# Fitting a minibinder to a CopY family regulator

The surface this binder covers on its target, a CopY family transcriptional regulator from Planctomycetota, is mostly helical. It combines a stretch of leucine, isoleucine and phenylalanine side chains with charged patches at the edges.

Target sequence: MARPKAKQLTERELEIMHVFWQQDACGVAEVQQNLEESGRPLAYTTVSTLVKILEEKGFLEQVNDQRPYQFQAVRSFSEVSGRLISDLIERVFGGSREALLTRLFDPGQISAKERKLIESLLEQQPPEPSKQTGKSKRKPPRSS

Starting binder, 64 residues in three helices: SEEEERLEILRAFFLIAGLLAEQGNKELGRAFARLAVRRYPRQGPEAARRAKRQASRFEERISQ

This is the structural model for those sequences.
């Protein structure tokens, strides 16, 4: 029932995810450097803690076994972005994608073709509910 | 709060821009990022700083 939702990411966590979506596997020092270049410097230990939290939440995975550790994203930018946008639509716009688009653009700022493209893009967002209630294991463990 | 909602909406501009770029619509994505930057005086100083940082990140992403 419980699953990580996009709204469970803090702004700091999302900024770190942007680094991983722009690069293949990278380590904490590389993330720290990227954040500094983007005008949001964080201490090495803070970045390290946030990377571990993101791994625990299922957004990153460690890809090597020896220091310095490297991580990569295991949830795509489109998957996470879709959930963030879907959560916003539900909470602020009553589930109306049209209301979101009206808030984003003044009349005439986008063509009808561009609007339809964005509407199609937004319709690809995953459903908000975590309706998968099946247990990952149906049988008891037999490791005894 | 109204400020948090405005910041989330501003973030949605950049999320949509990134999704468009992933689909090969990099120029439309860039136009969206620029539109968000033009709106930040209307969103307050925190929104302005965030929009500028996010626009820079978006440009780095699509330049790679």
């Amino acid at each position: 029932m419980a699953r990580p939702k996009a709204k469970q990411l803090t702004e700091r966590e999302l900024e770190i995810m942007h680094v991983f979506w722009q690069q293949d596997a990278c380590g904490v020092a590389e993330v720290q450097q990227n954040l500094e270049e983007s005008g949001r410097p964080l201490a090495y230990t803070t970045v390290s803690t946030l990377v571990k939290i993101l791994e625990e939440k299922g957004f990153l995975e460690q890809v090597n076994d020896q220091r310095p550790y490297q991580f990569q994203a295991v949830r795509s930018f489109s998957e996470v972005s879709g959930r963030l946008i879907s959560d916003l639509i539900e909470r602020v716009f009553g589930g109306s994608r049209e209301a979101l688009l009206t808030r984003l653009f003044d009349p005439g700022q986008i063509s009808a073709k561009e609007r339809k493209l964005i509407e199609s893009l937004l319709e690809q967002q995953p459903p908000e509910p975590s309706k998968q209630t099946g247990k990952s294991k149906r049988k008891p463990p037999r490791s005894s | 709060s109204e400020e948090e909602e405005r910041l989330e909406i501003l973030r949605a501009f950049f999320l949509i821009a990134g999704l468009l770029a992933e689909q090969g619509n990099k120029e439309l994505g860039r136009a969206f990022a620029r539109l968000a930057v033009r709106r930040y005086p209307r969103q307050g100083p925190e929104a302005a700083r965030r929009a500028k940082r996010q626009a820079s990140r978006f440009e780095e992403r699509i330049s790679q």

All structures and binding outcomes here come from computation, with no experimental measurement behind them. Each trial makes one or more swaps in the current lead, the best binder so far, and is judged against it.

## The hydrophobic face and its borders

Trial 1 puts Phe32Leu in helix 2, and the binder is predicted to outperform the starting design. The phenylalanine lies against target Phe105, Ile110 and Ile118; leucine keeps Phe105 and Ile118 but gives up Ile110. A smaller, branched side chain may settle more easily here than a rigid ring. The variant becomes the current lead.

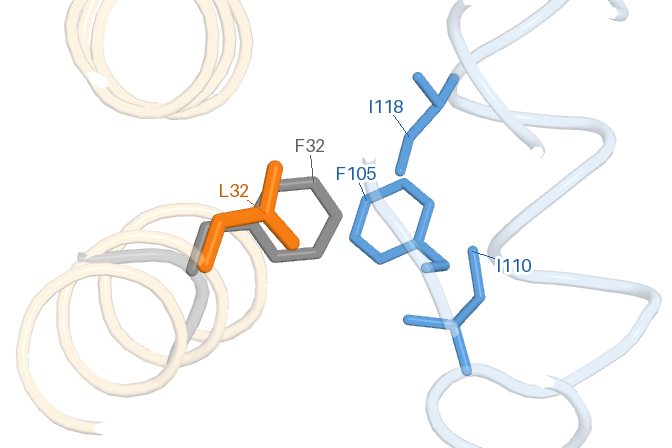
Phe32Leu beside target Phe105, Ile110 and Ile118, with the old side chain gray, the new one orange and target residues blue. Here and below, any dashes link polar atoms that lie close in one sampled model; the text counts only contacts that most of the models share.

Trial 2 combines Ile9Lys, Leu35Ile and Arg53Ser, and ranks far below the current lead for predicted binding. In the lead, Ile9 meets target Phe93 and Arg103, Leu35 meets Phe105 and Gln109, and Arg53 sits by Arg40. The variant has no reliable placement, so its contacts are unknown. Lysine near a hydrophobic patch and an arginine is a plausible liability, though untested alone.

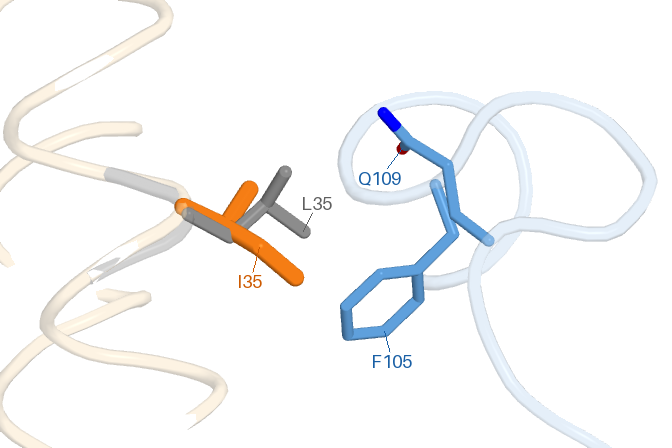
Leu35Ile, overlaid on the earlier pose, with target Phe105 and Gln109.

Trial 3 tests Gly29Ala in helix 2, and the computed call is neutral. Neither residue makes steady contact with the target, which may explain why the extra methyl group matters little, although some helix 3 contacts shift. The lead keeps glycine.

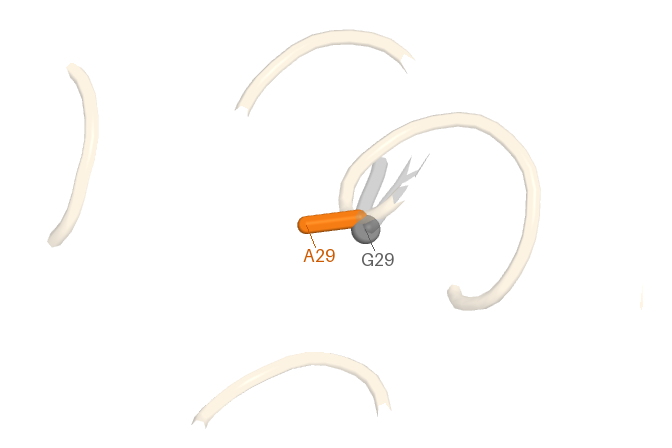
Gly29Ala, with no target residue near enough to draw.

With Ile9Thr, Leu20Ile and Gln54Asn in place, the trial 4 binder is predicted to underperform the lead badly. Ile9 had met target Phe93 and Arg103, Leu20 had covered Leu121, and Gln54 had grazed Glu11. Again no dependable complex emerges. A more polar residue at position 9 is a theme shared with trial 2, but other swaps accompany it both times.

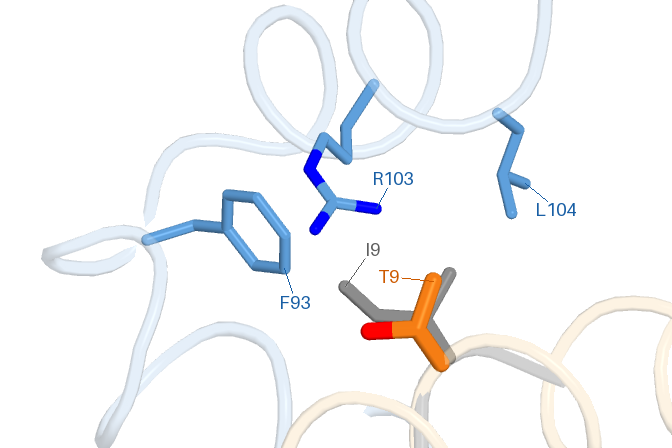
Ile9Thr, overlaid on the earlier pose, with target Phe93, Arg103 and Leu104.

## Around target Phe77 and Leu14

Trial 5 brings together Leu15Phe, Leu28Val and Arg61Trp, and ranks far lower in modelled binding. In the lead, Leu15 nestles among target Phe77, Ser81, Leu84 and Ile85, Leu28 reaches Glu114 and Ile118, and Arg61 rests against Phe77. A ring could crowd the enclosed site at position 15, but the variant's position is too uncertain to show this. It is dropped.

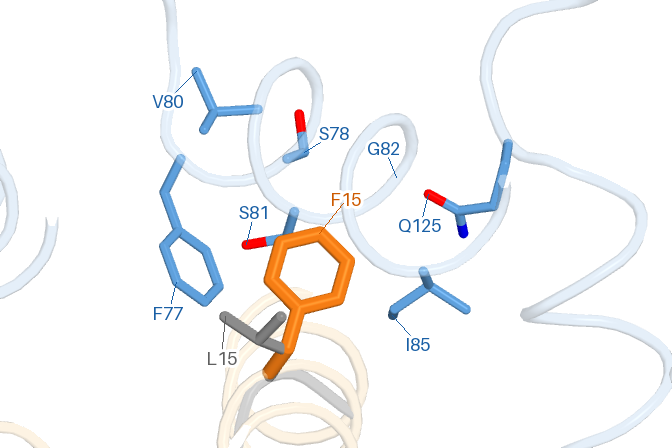
Leu15Phe, overlaid on the earlier pose, with target residues including Phe77, Ser81 and Ile85.

Trial 6 tests Arg61Asn in helix 3, and the computed call is strongly unfavorable. Arginine's long, positive side chain can lie along the ring of target Phe77, whereas asparagine is short and neutral. No trustworthy placement is found, so the need for reach or charge is an inference. Arg61 stays.

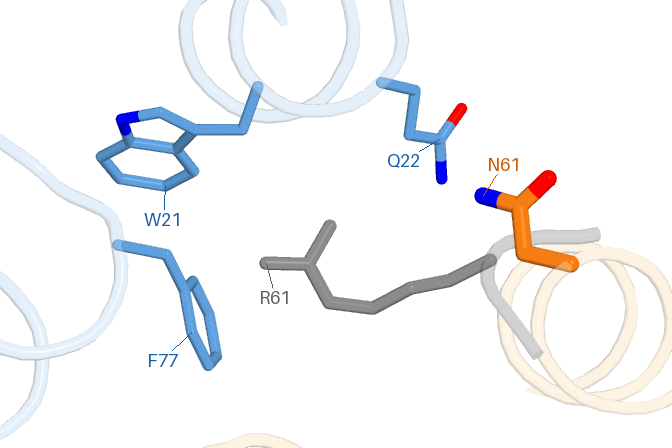
Arg61Asn, overlaid on the earlier pose, with target Trp21, Gln22 and Phe77.

With Arg11Lys in helix 1, the trial 7 binder is predicted to fall far short of the lead. Arg11 lies against target Leu14, and the lysine variant cannot be placed with confidence. Both side chains are long and positive, and the contacts do not explain so large a loss. The swap is discarded.

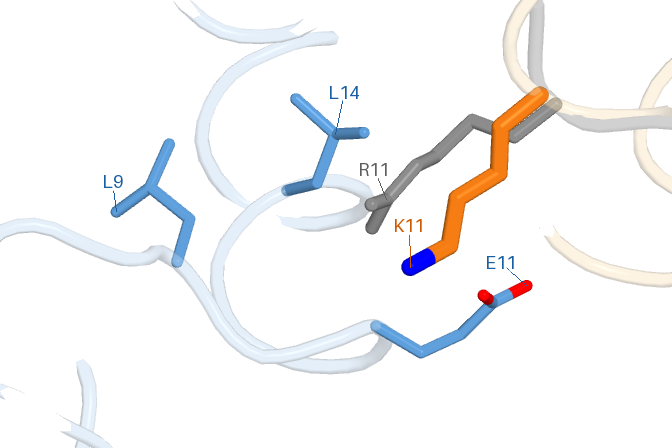
Arg11Lys, overlaid on the earlier pose, with target Leu9, Glu11 and Leu14.

## Along helix 1 and its neighbors

Trial 8 combines Glu5Ile, Arg11Gln and Ala12Val, all in helix 1, and ranks above the lead for predicted binding. Position 5 still meets target Val92, now with a hydrophobic side chain, and Gln11 preserves the contact with Leu14. Where Ala12 only brushed target Leu88, valine reaches Ile85, Leu88 and Leu100. Filling that hollow is an attractive explanation, though the swaps share the credit. All three enter the current lead, so position 11 evidently can do without a positive charge in this setting.

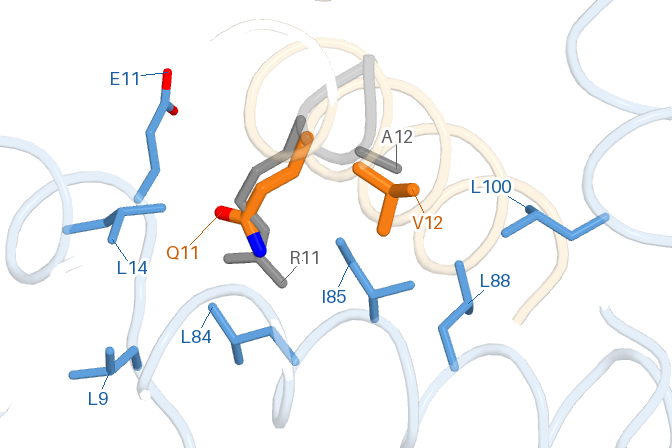
Arg11Gln and Ala12Val with target residues including Leu14, Ile85, Leu88 and Leu100.

Trial 9 tests Ile5Leu, Leu19Val and Arg57Asn, and the computed call is unfavorable. Leu5 keeps target Val92. The shorter Val19 retains Phe77 and Leu121 but loses Ser78 and Ser81. In helix 3, Asn57 gives up arginine's salt bridge to target Glu15 and only skims the surface. Lost reach at either position could be responsible, and the lead is unchanged.

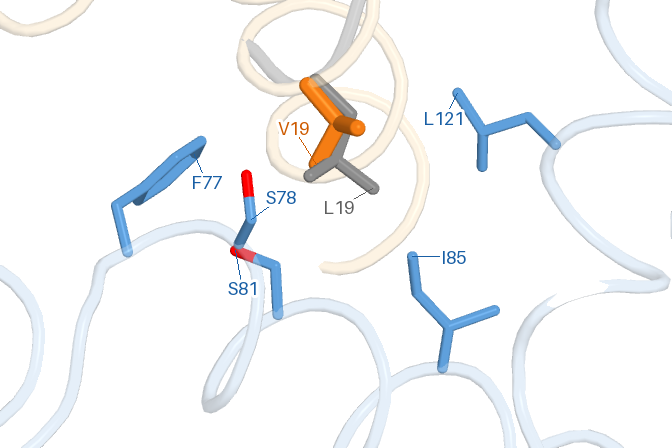
Leu19Val with target Phe77, Ser78, Ser81, Ile85 and Leu121.

With Gly18Asp, Glu22Gln and Leu35Asn in place, the trial 10 binder is predicted to outperform the lead. Asp18 rests against target Phe77, which glycine hardly reached, and Gln22 maintains its own contact with that ring. In helix 2, Leu35 had leaned on target Phe105 and Gln109; asparagine instead hydrogen-bonds to Gln109 and the backbone of Leu104. An amide plausibly suits this loop edge, where polar groups are available. Gln11 also gains a hydrogen bond to the backbone of target Leu9. No swap is isolated, and all three join the current lead.

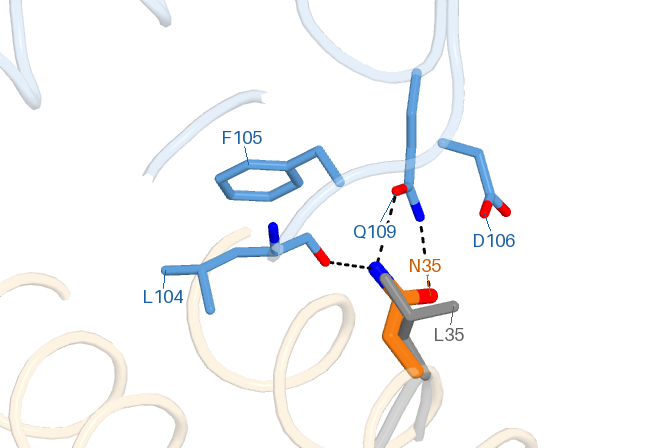
Leu35Asn, with the old binder overlaid on the new pose, beside target Leu104, Phe105, Asp106 and Gln109.

Trial 11 introduces Asp18Pro and ranks far lower for predicted binding. Proline still touches target Phe77, but binder Ile9 loses target Leu88 and Gln11 loses its backbone hydrogen bond. Proline has no backbone NH to continue a helix, so it probably distorts helix 1, with effects well beyond its own position. Asp18 stays.

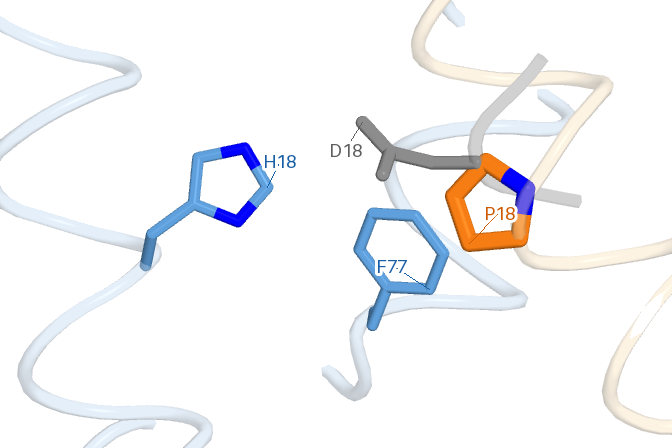
Asp18Pro with target His18 and Phe77.

## The charged rim and the hydrophobic sites beside it

Trial 12 tests Gln11Arg, Gln23Ser and Arg50Glu, and the computed call is unfavorable. Arg11 keeps glutamine's contacts and adds a salt bridge to target Glu11, while Ser23 still meets Leu121. In helix 3, Glu50 trades a salt bridge with target Glu11 for one with Arg40, leaving like charges close together, and Arg53 also loses its bridge to Glu11. That disruption may outweigh the new pairings. The swaps are dropped.

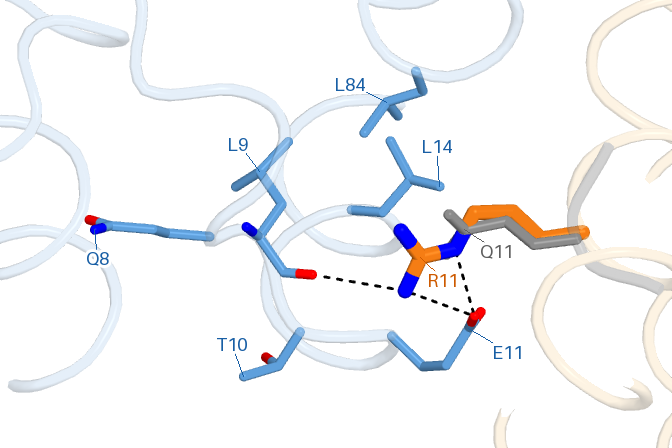
Gln11Arg with target residues including Leu9, Glu11 and Leu14.

With Glu8Val, Leu32Phe and Arg57Tyr in place, the trial 13 binder is predicted to underperform the lead by a wide margin. Val8 keeps target Leu88 but cannot form glutamate's salt bridge to Arg91. Tyr57 touches target Glu15 without arginine's charge pairing, and Phe32 exchanges Leu104 for Ile118 while keeping Phe105. Both the missing salt bridges and the return of the ring removed in trial 1 may contribute. The lead stands.

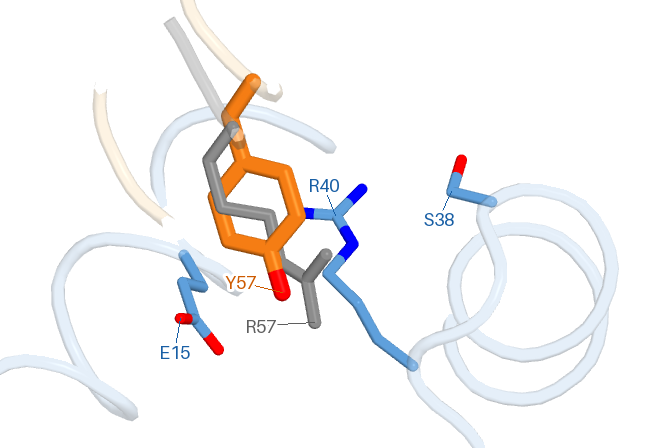
Arg57Tyr with target Glu15, Ser38 and Arg40.

Trial 14 combines Glu8Asp, Ile9Val and Val12Phe, and ranks far lower in modelled binding. The shorter Asp8 loses the bridge to target Arg91, and Val9 loses Phe93 and only grazes Leu88. Phe12 adds target Leu104 to valine's contacts, yet the variant is rejected. The ring may overfill the hollow, or its shortened neighbors may account for the loss.

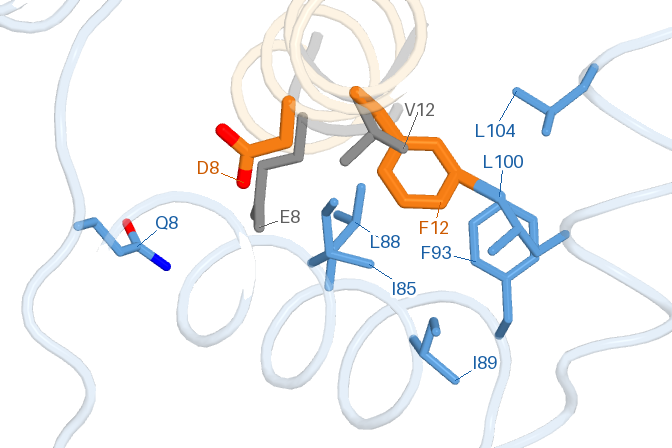
Val12Phe and Glu8Asp with target residues including Gln8, Ile85, Leu88, Leu100 and Leu104.

## Around the target's loops

Trial 15 tests Leu28Asn, Ala31Leu and Gln54Asn, and the computed call is unfavorable. Leu28 had covered target Phe105, Glu114 and Ile118, whereas asparagine only skims Glu114 and Leu117. Leu31 reaches Phe105, where alanine merely brushed Gln109, and Asn54 draws back from Glu11. The new leucine apparently cannot make up for these losses, so the lead is retained.

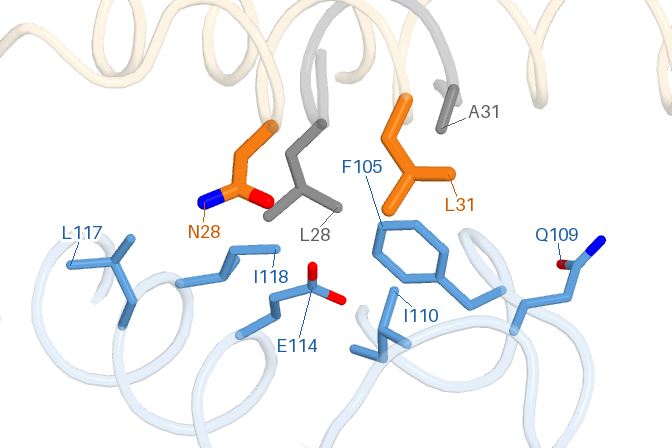
Leu28Asn and Ala31Leu with target residues including Phe105, Glu114, Leu117 and Ile118.

With Glu8Arg in place, the trial 16 binder is predicted to roughly match the lead. Glutamate pairs with target Arg91 while lying near Asp87; arginine pairs with Asp87 and hydrogen-bonds to Gln8. Both cover Leu88. With partners of each sign nearby, a long side chain of either charge appears to serve. The lead keeps Glu8.

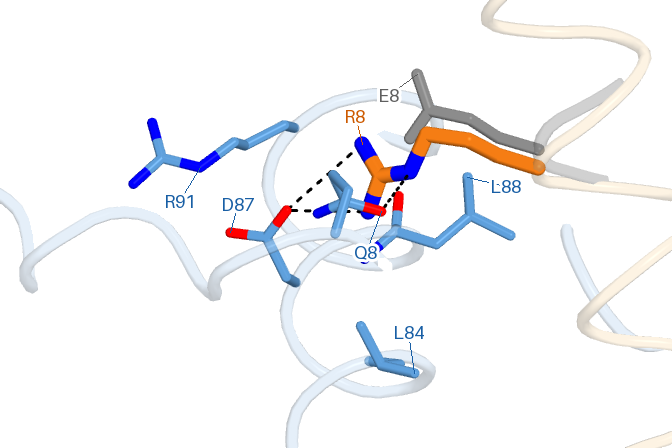
Glu8Arg with target Gln8, Leu84, Asp87, Leu88 and Arg91.

Trial 17 introduces Phe13His in helix 1 and ranks about equally for predicted binding. Both rings lie against target Leu104, and binder Arg39 adds contact with that leucine. The site seems to tolerate a smaller, more polar ring, but without a gain Phe13 stays.

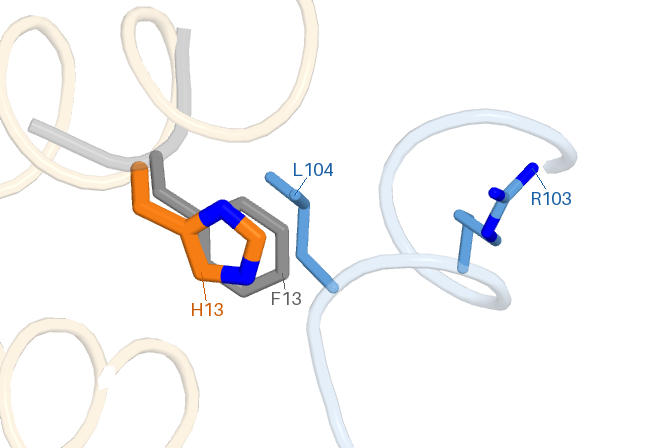
Phe13His with target Arg103 and Leu104.

## What this target asks of a binder

The best design is the one from trial 10, predicted to bind far better than the start and modelled with a confident interface. It carries Glu5Ile, Arg11Gln, Ala12Val, Gly18Asp, Glu22Gln, Phe32Leu and Leu35Asn.

Final binder: SEEEIRLEILQVFFLIADLLAQQGNKELGRALARNAVRRYPRQGPEAARRAKRQASRFEERISQ

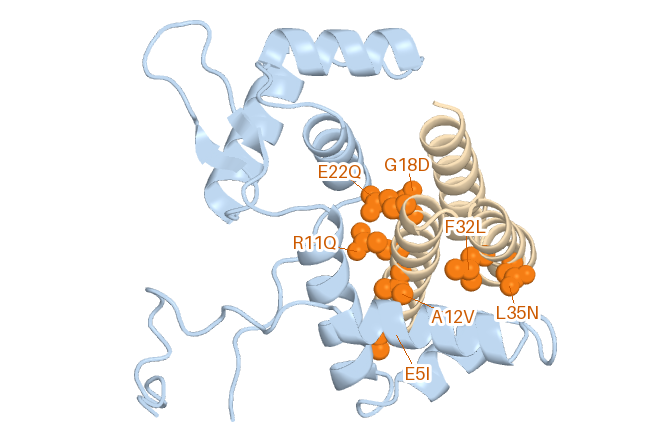
The final complex, with the target pale blue, the binder pale orange and side chains that differ from the start as orange spheres.

The predictions favor medium-sized aliphatic side chains on the hydrophobic face. Binder Ile5, Ile9 and Val12 cover the patch around target Leu88, Val92 and Phe93; Leu15 and Leu19 meet Phe77; Ile16 and Leu20 reach Ile118, Leu121 and Leu122; and Leu28 and Leu32 meet Phe105. Of these, only the preference for leucine over phenylalanine at 32 is tested alone.

At the edges, the models favor polar residues with partners in reach: Gln11 by the target's Leu9 backbone, Asn35 by Gln109 and the Leu104 backbone, and arginines at 50, 53 and 57 facing Glu11 and Glu15. Position 8 accepts glutamate or arginine, and position 13 phenylalanine or histidine.

The clearest predicted penalties are for proline at 18, asparagine in place of Arg61, and lysine in place of Arg11. Combined swaps suggest, less certainly, avoiding large rings at 12 and 15, shorter or polar residues at 9, 19 and 28, and the loss of positive charge opposite the target's glutamates.